# Designing a minibinder against a clostridial 4-vinyl reductase domain

This site on the 4-vinyl reductase (4VR) domain-containing protein from Clostridia posed a problem of mixed chemistry. Across a helix and neighbouring strands, nonpolar side chains lay among many carboxylates and a pair of arginines. A binder had to cover the greasy surface while leaving the charged groups either water or a suitable partner.

Target sequence: MSMHSYTDLINNSRTCLSSDIPLSTFRLLRLIGIKEILGDSAGPTLYMTGKSVGKQIPVNTTEQFMDFIIDHRIGIPEIENIDENNIIVRVWECMTCSGLPNTGELLCHFESGLIAGAAENITGRRAKCTQTKGISHGDSYCQFELFFF

Starting binder, 75 residues: SREYSSEEMKRIYRLYNKFLNRLYNAIDSGASPEEVRRLLEEILRDPEFQAVYEKYKNKPFFRFLLQRLKEVASQ

Structure prediction before any mutation:
């Protein structure tokens, strides 16, 4: 089966409604639908989904990755290099959890995967990314720890 | 809608990120809090920064990024 290319997905053909959607449209699918179907498997599945997406988008540099985050309104990113194997990624106004109540949960599994996948695409190194702060966890922003093997 | 085009947001963000990296590089190199604050003052006087400031000073996205620079410089 053939899949749609990234270029196909960004084509804006909506003359009346624009290419924008409310956060709730995304969250109905992401937080309600997938969680109800997959239960405890939702997090790992969303991570692997994000990692697959991150490897397929046309991002070859850190600057291009930050442009992608801005272009798609995923959030407001900030990257802090810690050492050769460790990077902290902060995201304010995260599309998944900004404005949600504190339930004690870290919800940004897709975003963790996206960061890891893009990082592998950029560097050619294997990577994992773990969320360590989140708005639904009581923090004021989302934080991710990106590690290279 | 959108208050900014994606191109405007990316231009503002790239400028911010350049200056953010200068602050972190100084901090990582052991600069004192006073040296970092002085670097922020230099950044705020930078002609490229001033041009963006004059155009976007009342826009929420730019104001957020400026506040982040100040927070990093004062940590």
């Amino acid at each position: 089966m053939s899949m749609h290319s990234y270029t196909d997905l960004i084509n804006n053909s909506r003359t009346c409604l624009s290419s924008d959607i409310p956060l709730s449209t995304f969250r109905l699918l992401r937080l309600i639908g997938i969680k109800e179907i997959l239960g405890d498997s939702a997090g790992p599945t969303l991570y692997m989904t994000g990692k697959s997406v991150g490897k397929q988008i046309p991002v070859n540099t850190t600057e291009q990755f930050m442009d992608f985050i801005i272009d798609h309104r995923i959030g407001i990113p900030e990257i802090e290099n810690i050492d050769e194997n460790n990077i902290i990624v902060r995201v304010w106004e995260c599309m998944t959890c900004s404005g949600l109540p504190n339930t004690g949960e870290l919800l940004c599994h897709f975003e963790s995967g996206l960061i890891a996948g893009a990082a592998e695409n950029i560097t050619g190194r294997r990577a994992k990314c773990t969320q360590t702060k989140g708005i639904s966890h009581g923090d004021s922003y989302c934080q991710f720890e990106l590690f290279f093997f | 809608s959108r208050e900014y085009s994606s191109e405007e947001m990316k231009r503002i963000y790239r400028l911010y990120n350049k200056f953010l990296n200068r602050l972190y590089n100084a901090i990582d190199s052991g600069a004192s809090p006073e040296e970092v604050r002085r670097l922020l003052e230099e950044i705020l006087r930078d002609p490229e920064f001033q041009a963006v400031y004059e155009k976007y000073k009342n826009k929420p996205f730019f104001r957020f990024l400026l506040q982040r620079l100040k927070e990093v410089a004062s940590q």

All structures and binding outcomes here were predicted by computation, and none came from an experiment.

In the starting model, binder helix 1 ran from the target's helix, around D67 and I70, to its strand at E78 and E80. Binder helix 4 lay against target I76 and W92. Each design below was made from, and compared with, the best one so far, called the working design. All mutations were in the binder.

## Helix 4 and the nonpolar patch

With M9->P and F64->L, predicted affinity fell far below that of the starting design. Binder M9 had rested on target I70, and binder F64 on target I76 and W92, but the variant could not be placed reliably. Proline may have disrupted helix 1, or leucine may have covered the patch less well than a ring. The two effects could not be separated.

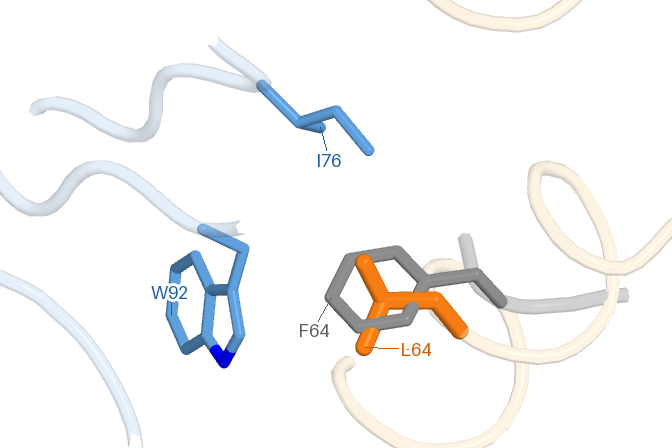
F64->L beside target I76 and W92, with the old side chain in gray, the new one in orange and target residues in blue. Each close-up shows one of several predicted models, with close polar atoms joined by dashes; the text follows the consensus of the predictions, so the two can differ.

Upon L20->D and F61->K, the complex was predicted to form far less readily. Binder L20 had lain against target E78, and binder F61 against target I70 and I76. No dependable pose emerged, and either mutation could have been responsible: one would put a carboxylate beside a glutamate, the other a charge against two isoleucines. The starting design stayed in place.

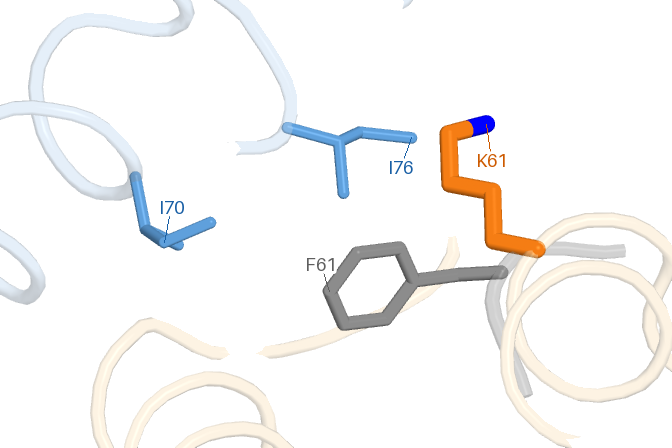
F61->K near target I70 and I76, with the variant laid onto the earlier design's pose.

## Helix 1 across the target's helix and strand

For Y16->W, the computed binding call was an improvement. Binder Y16 had hydrogen-bonded to target E78, whereas tryptophan packed against that residue. Its broader ring probably covered enough surface to outweigh a hydrogen bond for which water could compete. This variant became the working design.

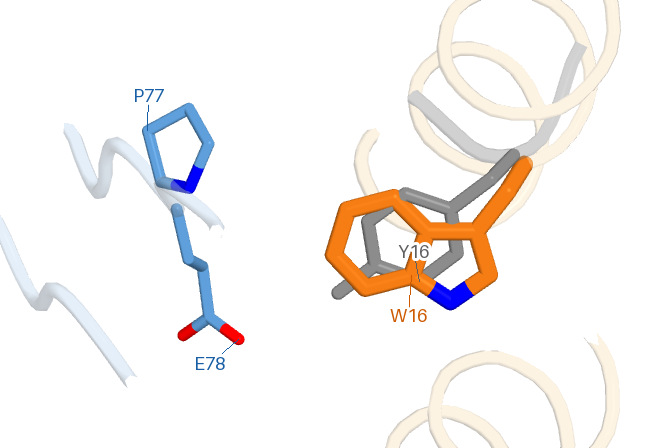
Y16->W beside target P77 and E78.

I read the prediction for R14->P with Y24->H as a loss for binding. Binder R14 had touched target E63 and formed a salt bridge with target D67, and proline did neither. Histidine kept the tyrosine's hydrogen bonds to target E78 and R90, but leaned on R90 instead of E80.

The pose also shifted. Binder Y4 met target R73, binder M9 met target I70, and binder S6 moved its hydrogen bond from R73 to the I70 backbone. Binder Y13 lost its bond to the target P77 backbone, and binder W16 left target E78. A proline within the helix seemed the likelier cause, though it was not tested alone.

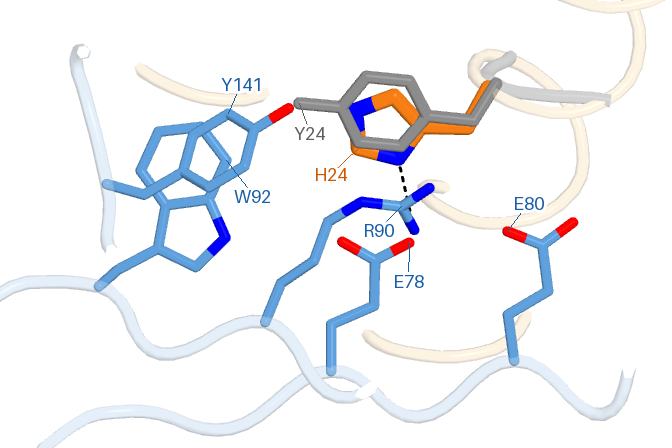
Y24->H near target E78, E80, R90 and W92, with the old binder laid onto the new pose.

As a variant of the working design, Y13->V was predicted to be a weaker binder. Tyrosine had contacted target M66, I70 and P77 and hydrogen-bonded to the P77 backbone, while valine reached only I70 and P77. Binder N17 gained bonds to the backbone of target P77 and I79, and binder M9 met target I70, but binder S6 and F64 lost target R73 and I76, respectively. Valine appeared too small for the space.

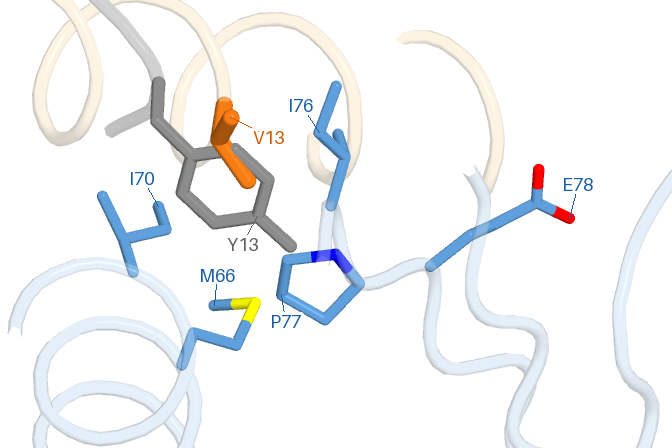
Y13->V among target M66, I70, I76, P77 and E78.

With R2->K and L20->Q, modelled affinity diminished. Binder R2 had formed a salt bridge with target D20 while sitting near the like charge of target R73, and lysine made no lasting contact. Glutamine replaced leucine's packing against target E78 with a hydrogen bond. The cost could have come from the lost salt bridge, the lost nonpolar cover, or both.

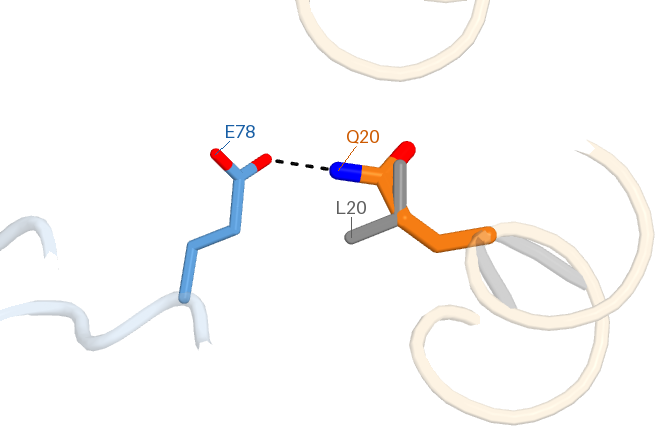
L20->Q beside target E78.

Upon Y13->M, the complex was expected to form less readily. Methionine retained target I70 and P77 but lost M66 and the backbone hydrogen bond. Binder M9 gained contact with target I70, while binder W16 came away from target E78. A flexible nonpolar chain seemed a poor substitute for a flat, rigid ring.

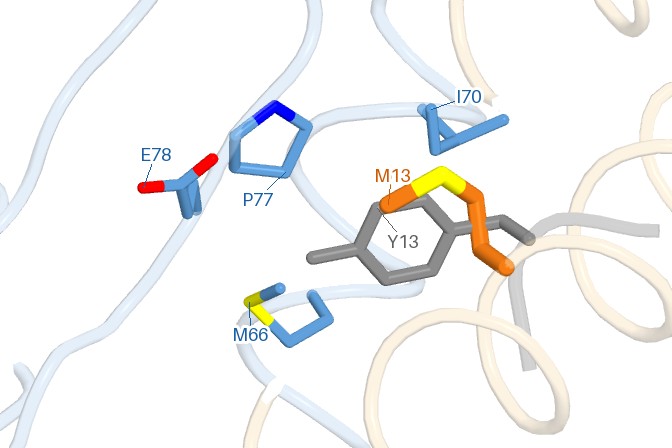
Y13->M among target M66, I70, P77 and E78.

## The target's strands and the rim of the site

For Y4->F with R68->Y, the computed call was much weaker binding. Binder Y4 had only grazed target R73. Binder R68, although close to the positive target R90, had formed a salt bridge with target E78 and lain against W92. The variant had no trustworthy pose. Losing the arginine's combination of charge and packing was the more plausible explanation, but the pair left this unproven.

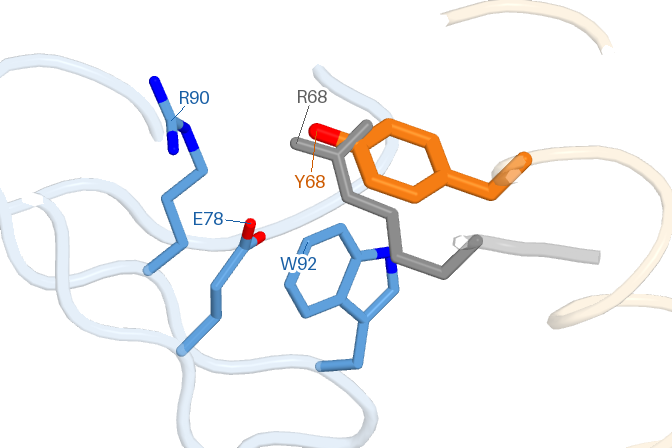
R68->Y near target E78, R90 and W92.

As I saw it, N21->R with D28->K was a predicted gain for binding. Binder N21 had brushed target I79, and arginine found no stable partner. Binder D28 had scarcely reached target N81, whereas lysine hydrogen-bonded to the backbone of target I82. That bond may have helped, as may the added positive charge facing an acidic surface, so neither mutation could take sole credit. Both joined W16 in the working design.

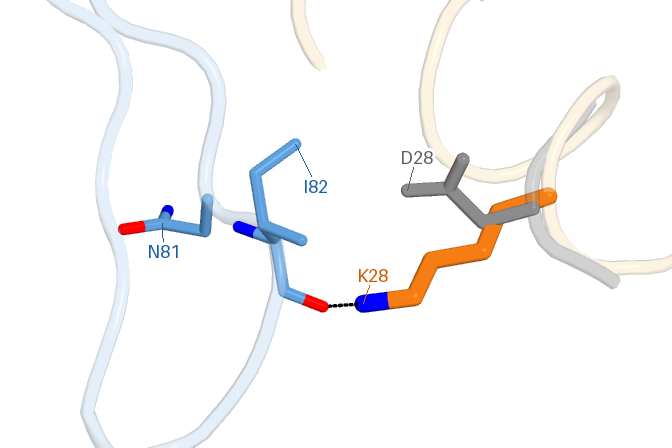
D28->K beside target N81 and I82.

The variant carrying M9->L and R21->L was modelled as a weaker binder than this new working design. Binder L9 packed against target I70 and R73, which methionine had only skimmed, and neither residue at binder position 21 held a contact. The contacts did not explain the decline, although the loss of a positive charge may have mattered.

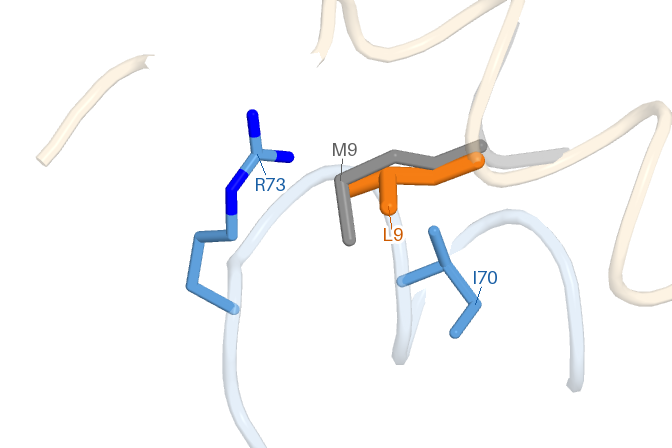
M9->L beside target I70 and R73.

With R21->Q and Y24->N, predicted affinity was about retained. Binder Y24 had hydrogen-bonded to target E78 and R90 and packed against E78 and E80, while asparagine merely brushed target I79. Binder Q21 gained a hydrogen bond to the I79 backbone, where arginine had made none. Either the changes offset each other or the tyrosine mattered less than its contacts suggested. Neither mutation was adopted.

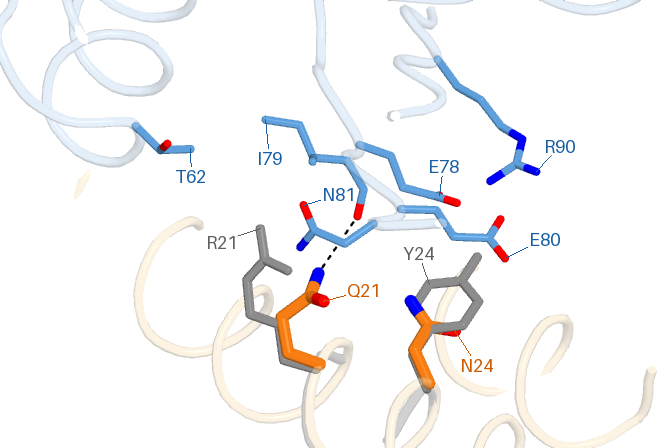
Y24->N and R21->Q near target E78, I79, E80, N81 and R90.

## The central contacts and their charged border

Upon R14->Q and R68->L, the complex was computed to form far less readily. Binder R14 had formed salt bridges with target E63 and D67, and binder R68 had paired with target E78 while resting on W92. Without them, no reliable arrangement was found. This suggested that at least one arginine was important for meeting the site's carboxylates.

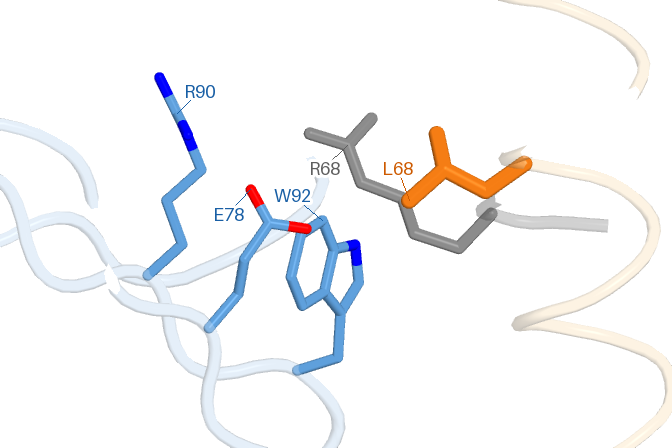
R68->L near target E78, R90 and W92, with the variant laid onto the earlier design's pose.

For Y13->F with L65->N, the predicted call was greatly weakened binding. Binder Y13 had packed among target M66, I70 and P77, while binder L65 had only just reached target I76. The variant's placement was uncertain. Phenylalanine lacked the hydroxyl for bonding to the P77 backbone, and asparagine may have unsettled the packing of helix 4 within the binder. This design alone could not distinguish the two.

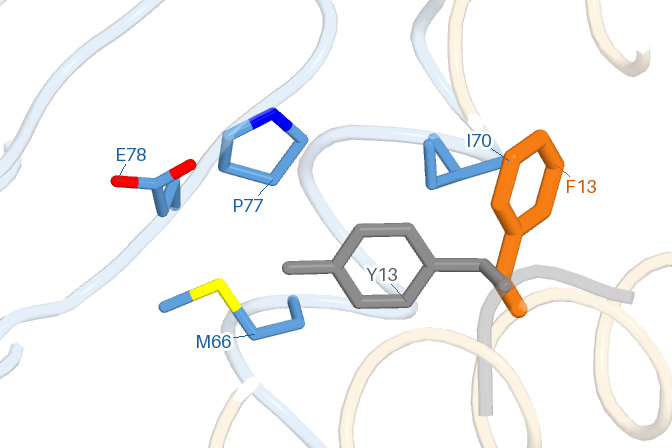
Y13->F near target M66, I70, P77 and E78, with the variant laid onto the earlier design's pose.

I took S6->D with W16->F to be a loss for modelled binding. Aspartate turned the serine's hydrogen bond with target R73 into a salt bridge, but also sat near the negative target D71. Phenylalanine lost the tryptophan's contact with target E78, and binder R14 lost its bridge to target E63. Repulsion and a smaller ring were both plausible costs.

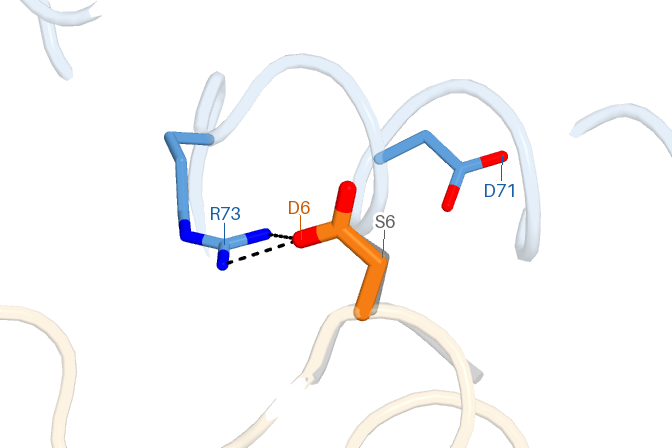
S6->D beside target D71 and R73.

Tried again, now alongside R21 and K28, Y13->V gave a weaker predicted binder. Valine once more held target I70 and P77 without M66 or the backbone bond. Binder N17 picked up target M66 and the backbone of P77 and I79, but binder W16 and F64 lost target E78 and I76, respectively. The neighbour's new contacts apparently could not replace the ring.

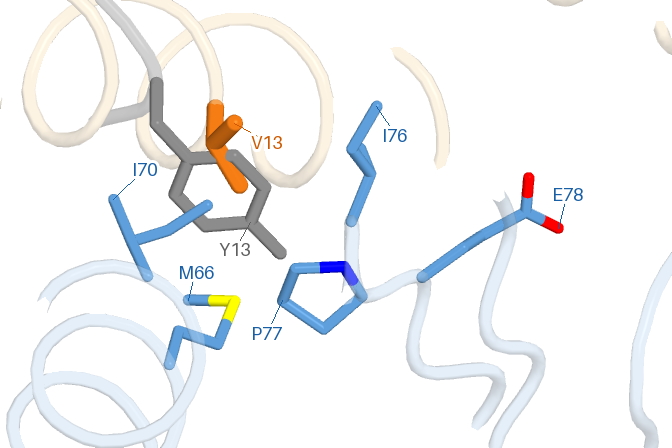
Y13->V among target M66, I70, I76, P77 and E78.

With Y13->F alone, computed affinity stayed about level, and the working design was kept. Phenylalanine packed against target I70 and I76, giving up the tyrosine's contacts with M66 and P77. Binder N17 took over both the M66 contact and the P77 backbone bond, and binder W16 replaced binder F61 against target I76.

Set beside valine and methionine, this suggested that the aromatic ring mattered more than its hydroxyl. It also implicated L65->N, alone or in combination, in the earlier large loss.

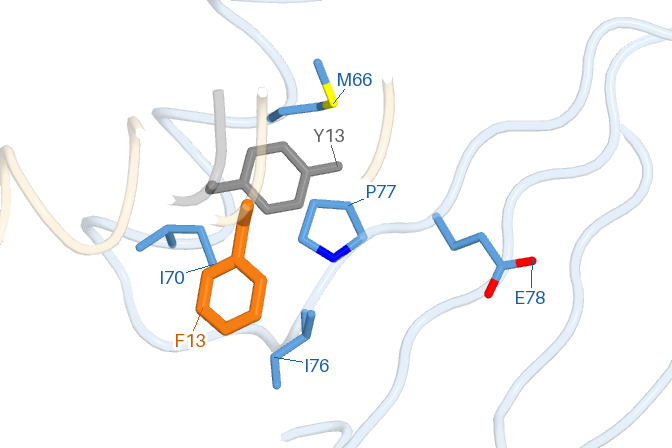
Y13->F among target M66, I70, I76, P77 and E78.

Upon S6->D and L20->I, the complex was predicted to form less readily. Aspartate again bridged to target R73 close to target D71, and isoleucine kept leucine's contact with target E78. Binder K10 came off target I70, and binder R14 again lost its bridge to target E63. The recurrence cast suspicion on the aspartate, although isoleucine's lower helix preference could also have contributed.

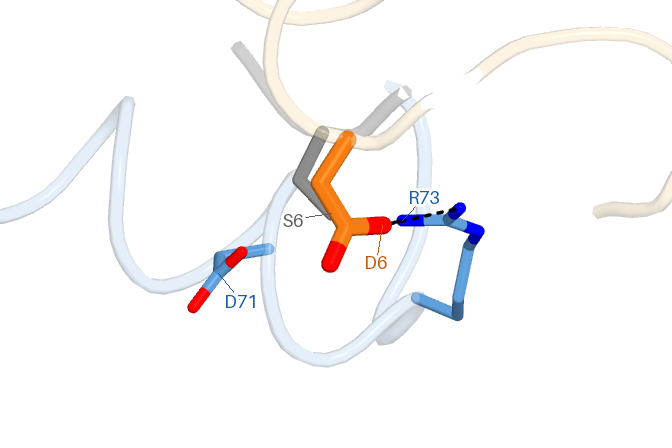
S6->D beside target D71 and R73.

For L20->M, the modelled binding call was essentially unchanged. Methionine lay against target E78 as leucine had, suggesting that either nonpolar chain could cover the glutamate's carbon stem. The working design kept leucine.

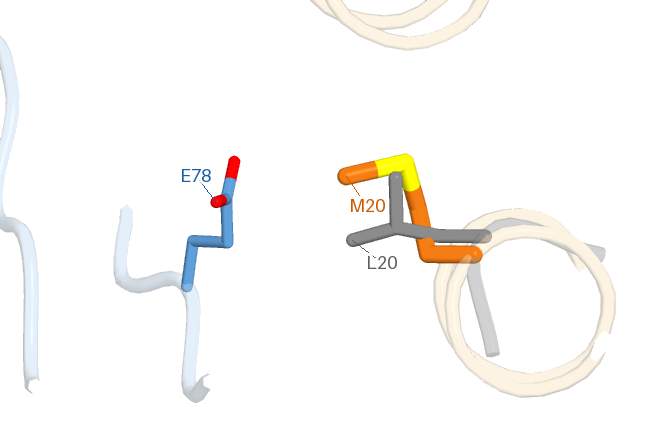
L20->M beside target E78.

## The loop before helix 4

To my eye, K57->G was a non-event for predicted binding. Neither lysine nor glycine held a contact with the target, and the loop presumably tolerated the added flexibility. Positive charge therefore did not seem to count equally everywhere on the binder. The mutation was not carried forward.

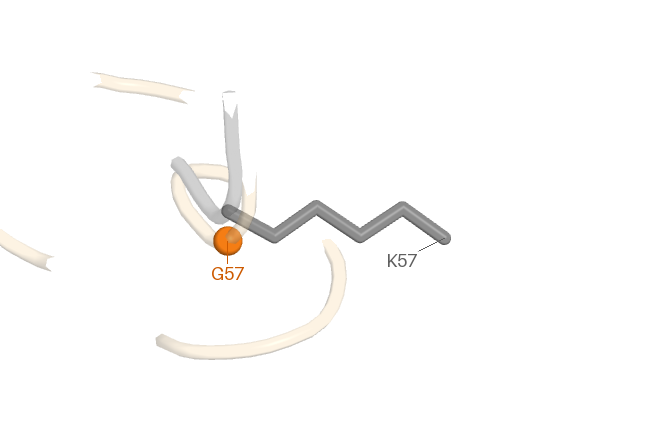
K57->G, with no target residue close enough to be drawn.

## The interface as a whole

The best design overall carried Y16->W, N21->R and D28->K. It was predicted to bind better than the starting design, and its interface was modelled with confidence.

Its sequence: SREYSSEEMKRIYRLWNKFLRRLYNAIKSGASPEEVRRLLEEILRDPEFQAVYEKYKNKPFFRFLLQRLKEVASQ

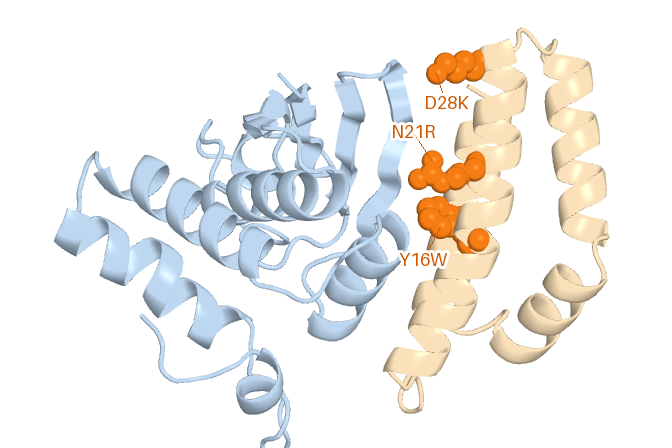
The whole final complex, with the target in pale blue, the binder in pale orange and side chains that differ from the start as orange spheres.

The predictions favored an aromatic centre. Binder position 13 did best with tyrosine or phenylalanine against target I70, and worse with valine or methionine. Over target E78, tryptophan was preferred at binder position 16, with leucine or methionine at 20. Binder F61 and F64 covered target I76, with F64 also reaching W92. Both looked worth keeping, though each was changed only as part of a pair.

Around that centre, the predictions favored positive side chains: binder K10 facing target D71, binder R14 facing target E63 and D67, and binder R68 facing target E78. K10 was never varied, and the evidence for these arginines came from paired mutations. Binder R21 and K28 helped together, with the lysine reaching the target I82 backbone. Binder Y24 was replaceable when glutamine occupied position 21.

The changes to avoid, again inferred from pairs, were proline within helix 1, aspartate at binder position 6 beside target D71, acidic or polar residues at binder position 20, and charged or polar replacements for binder F61 and L65.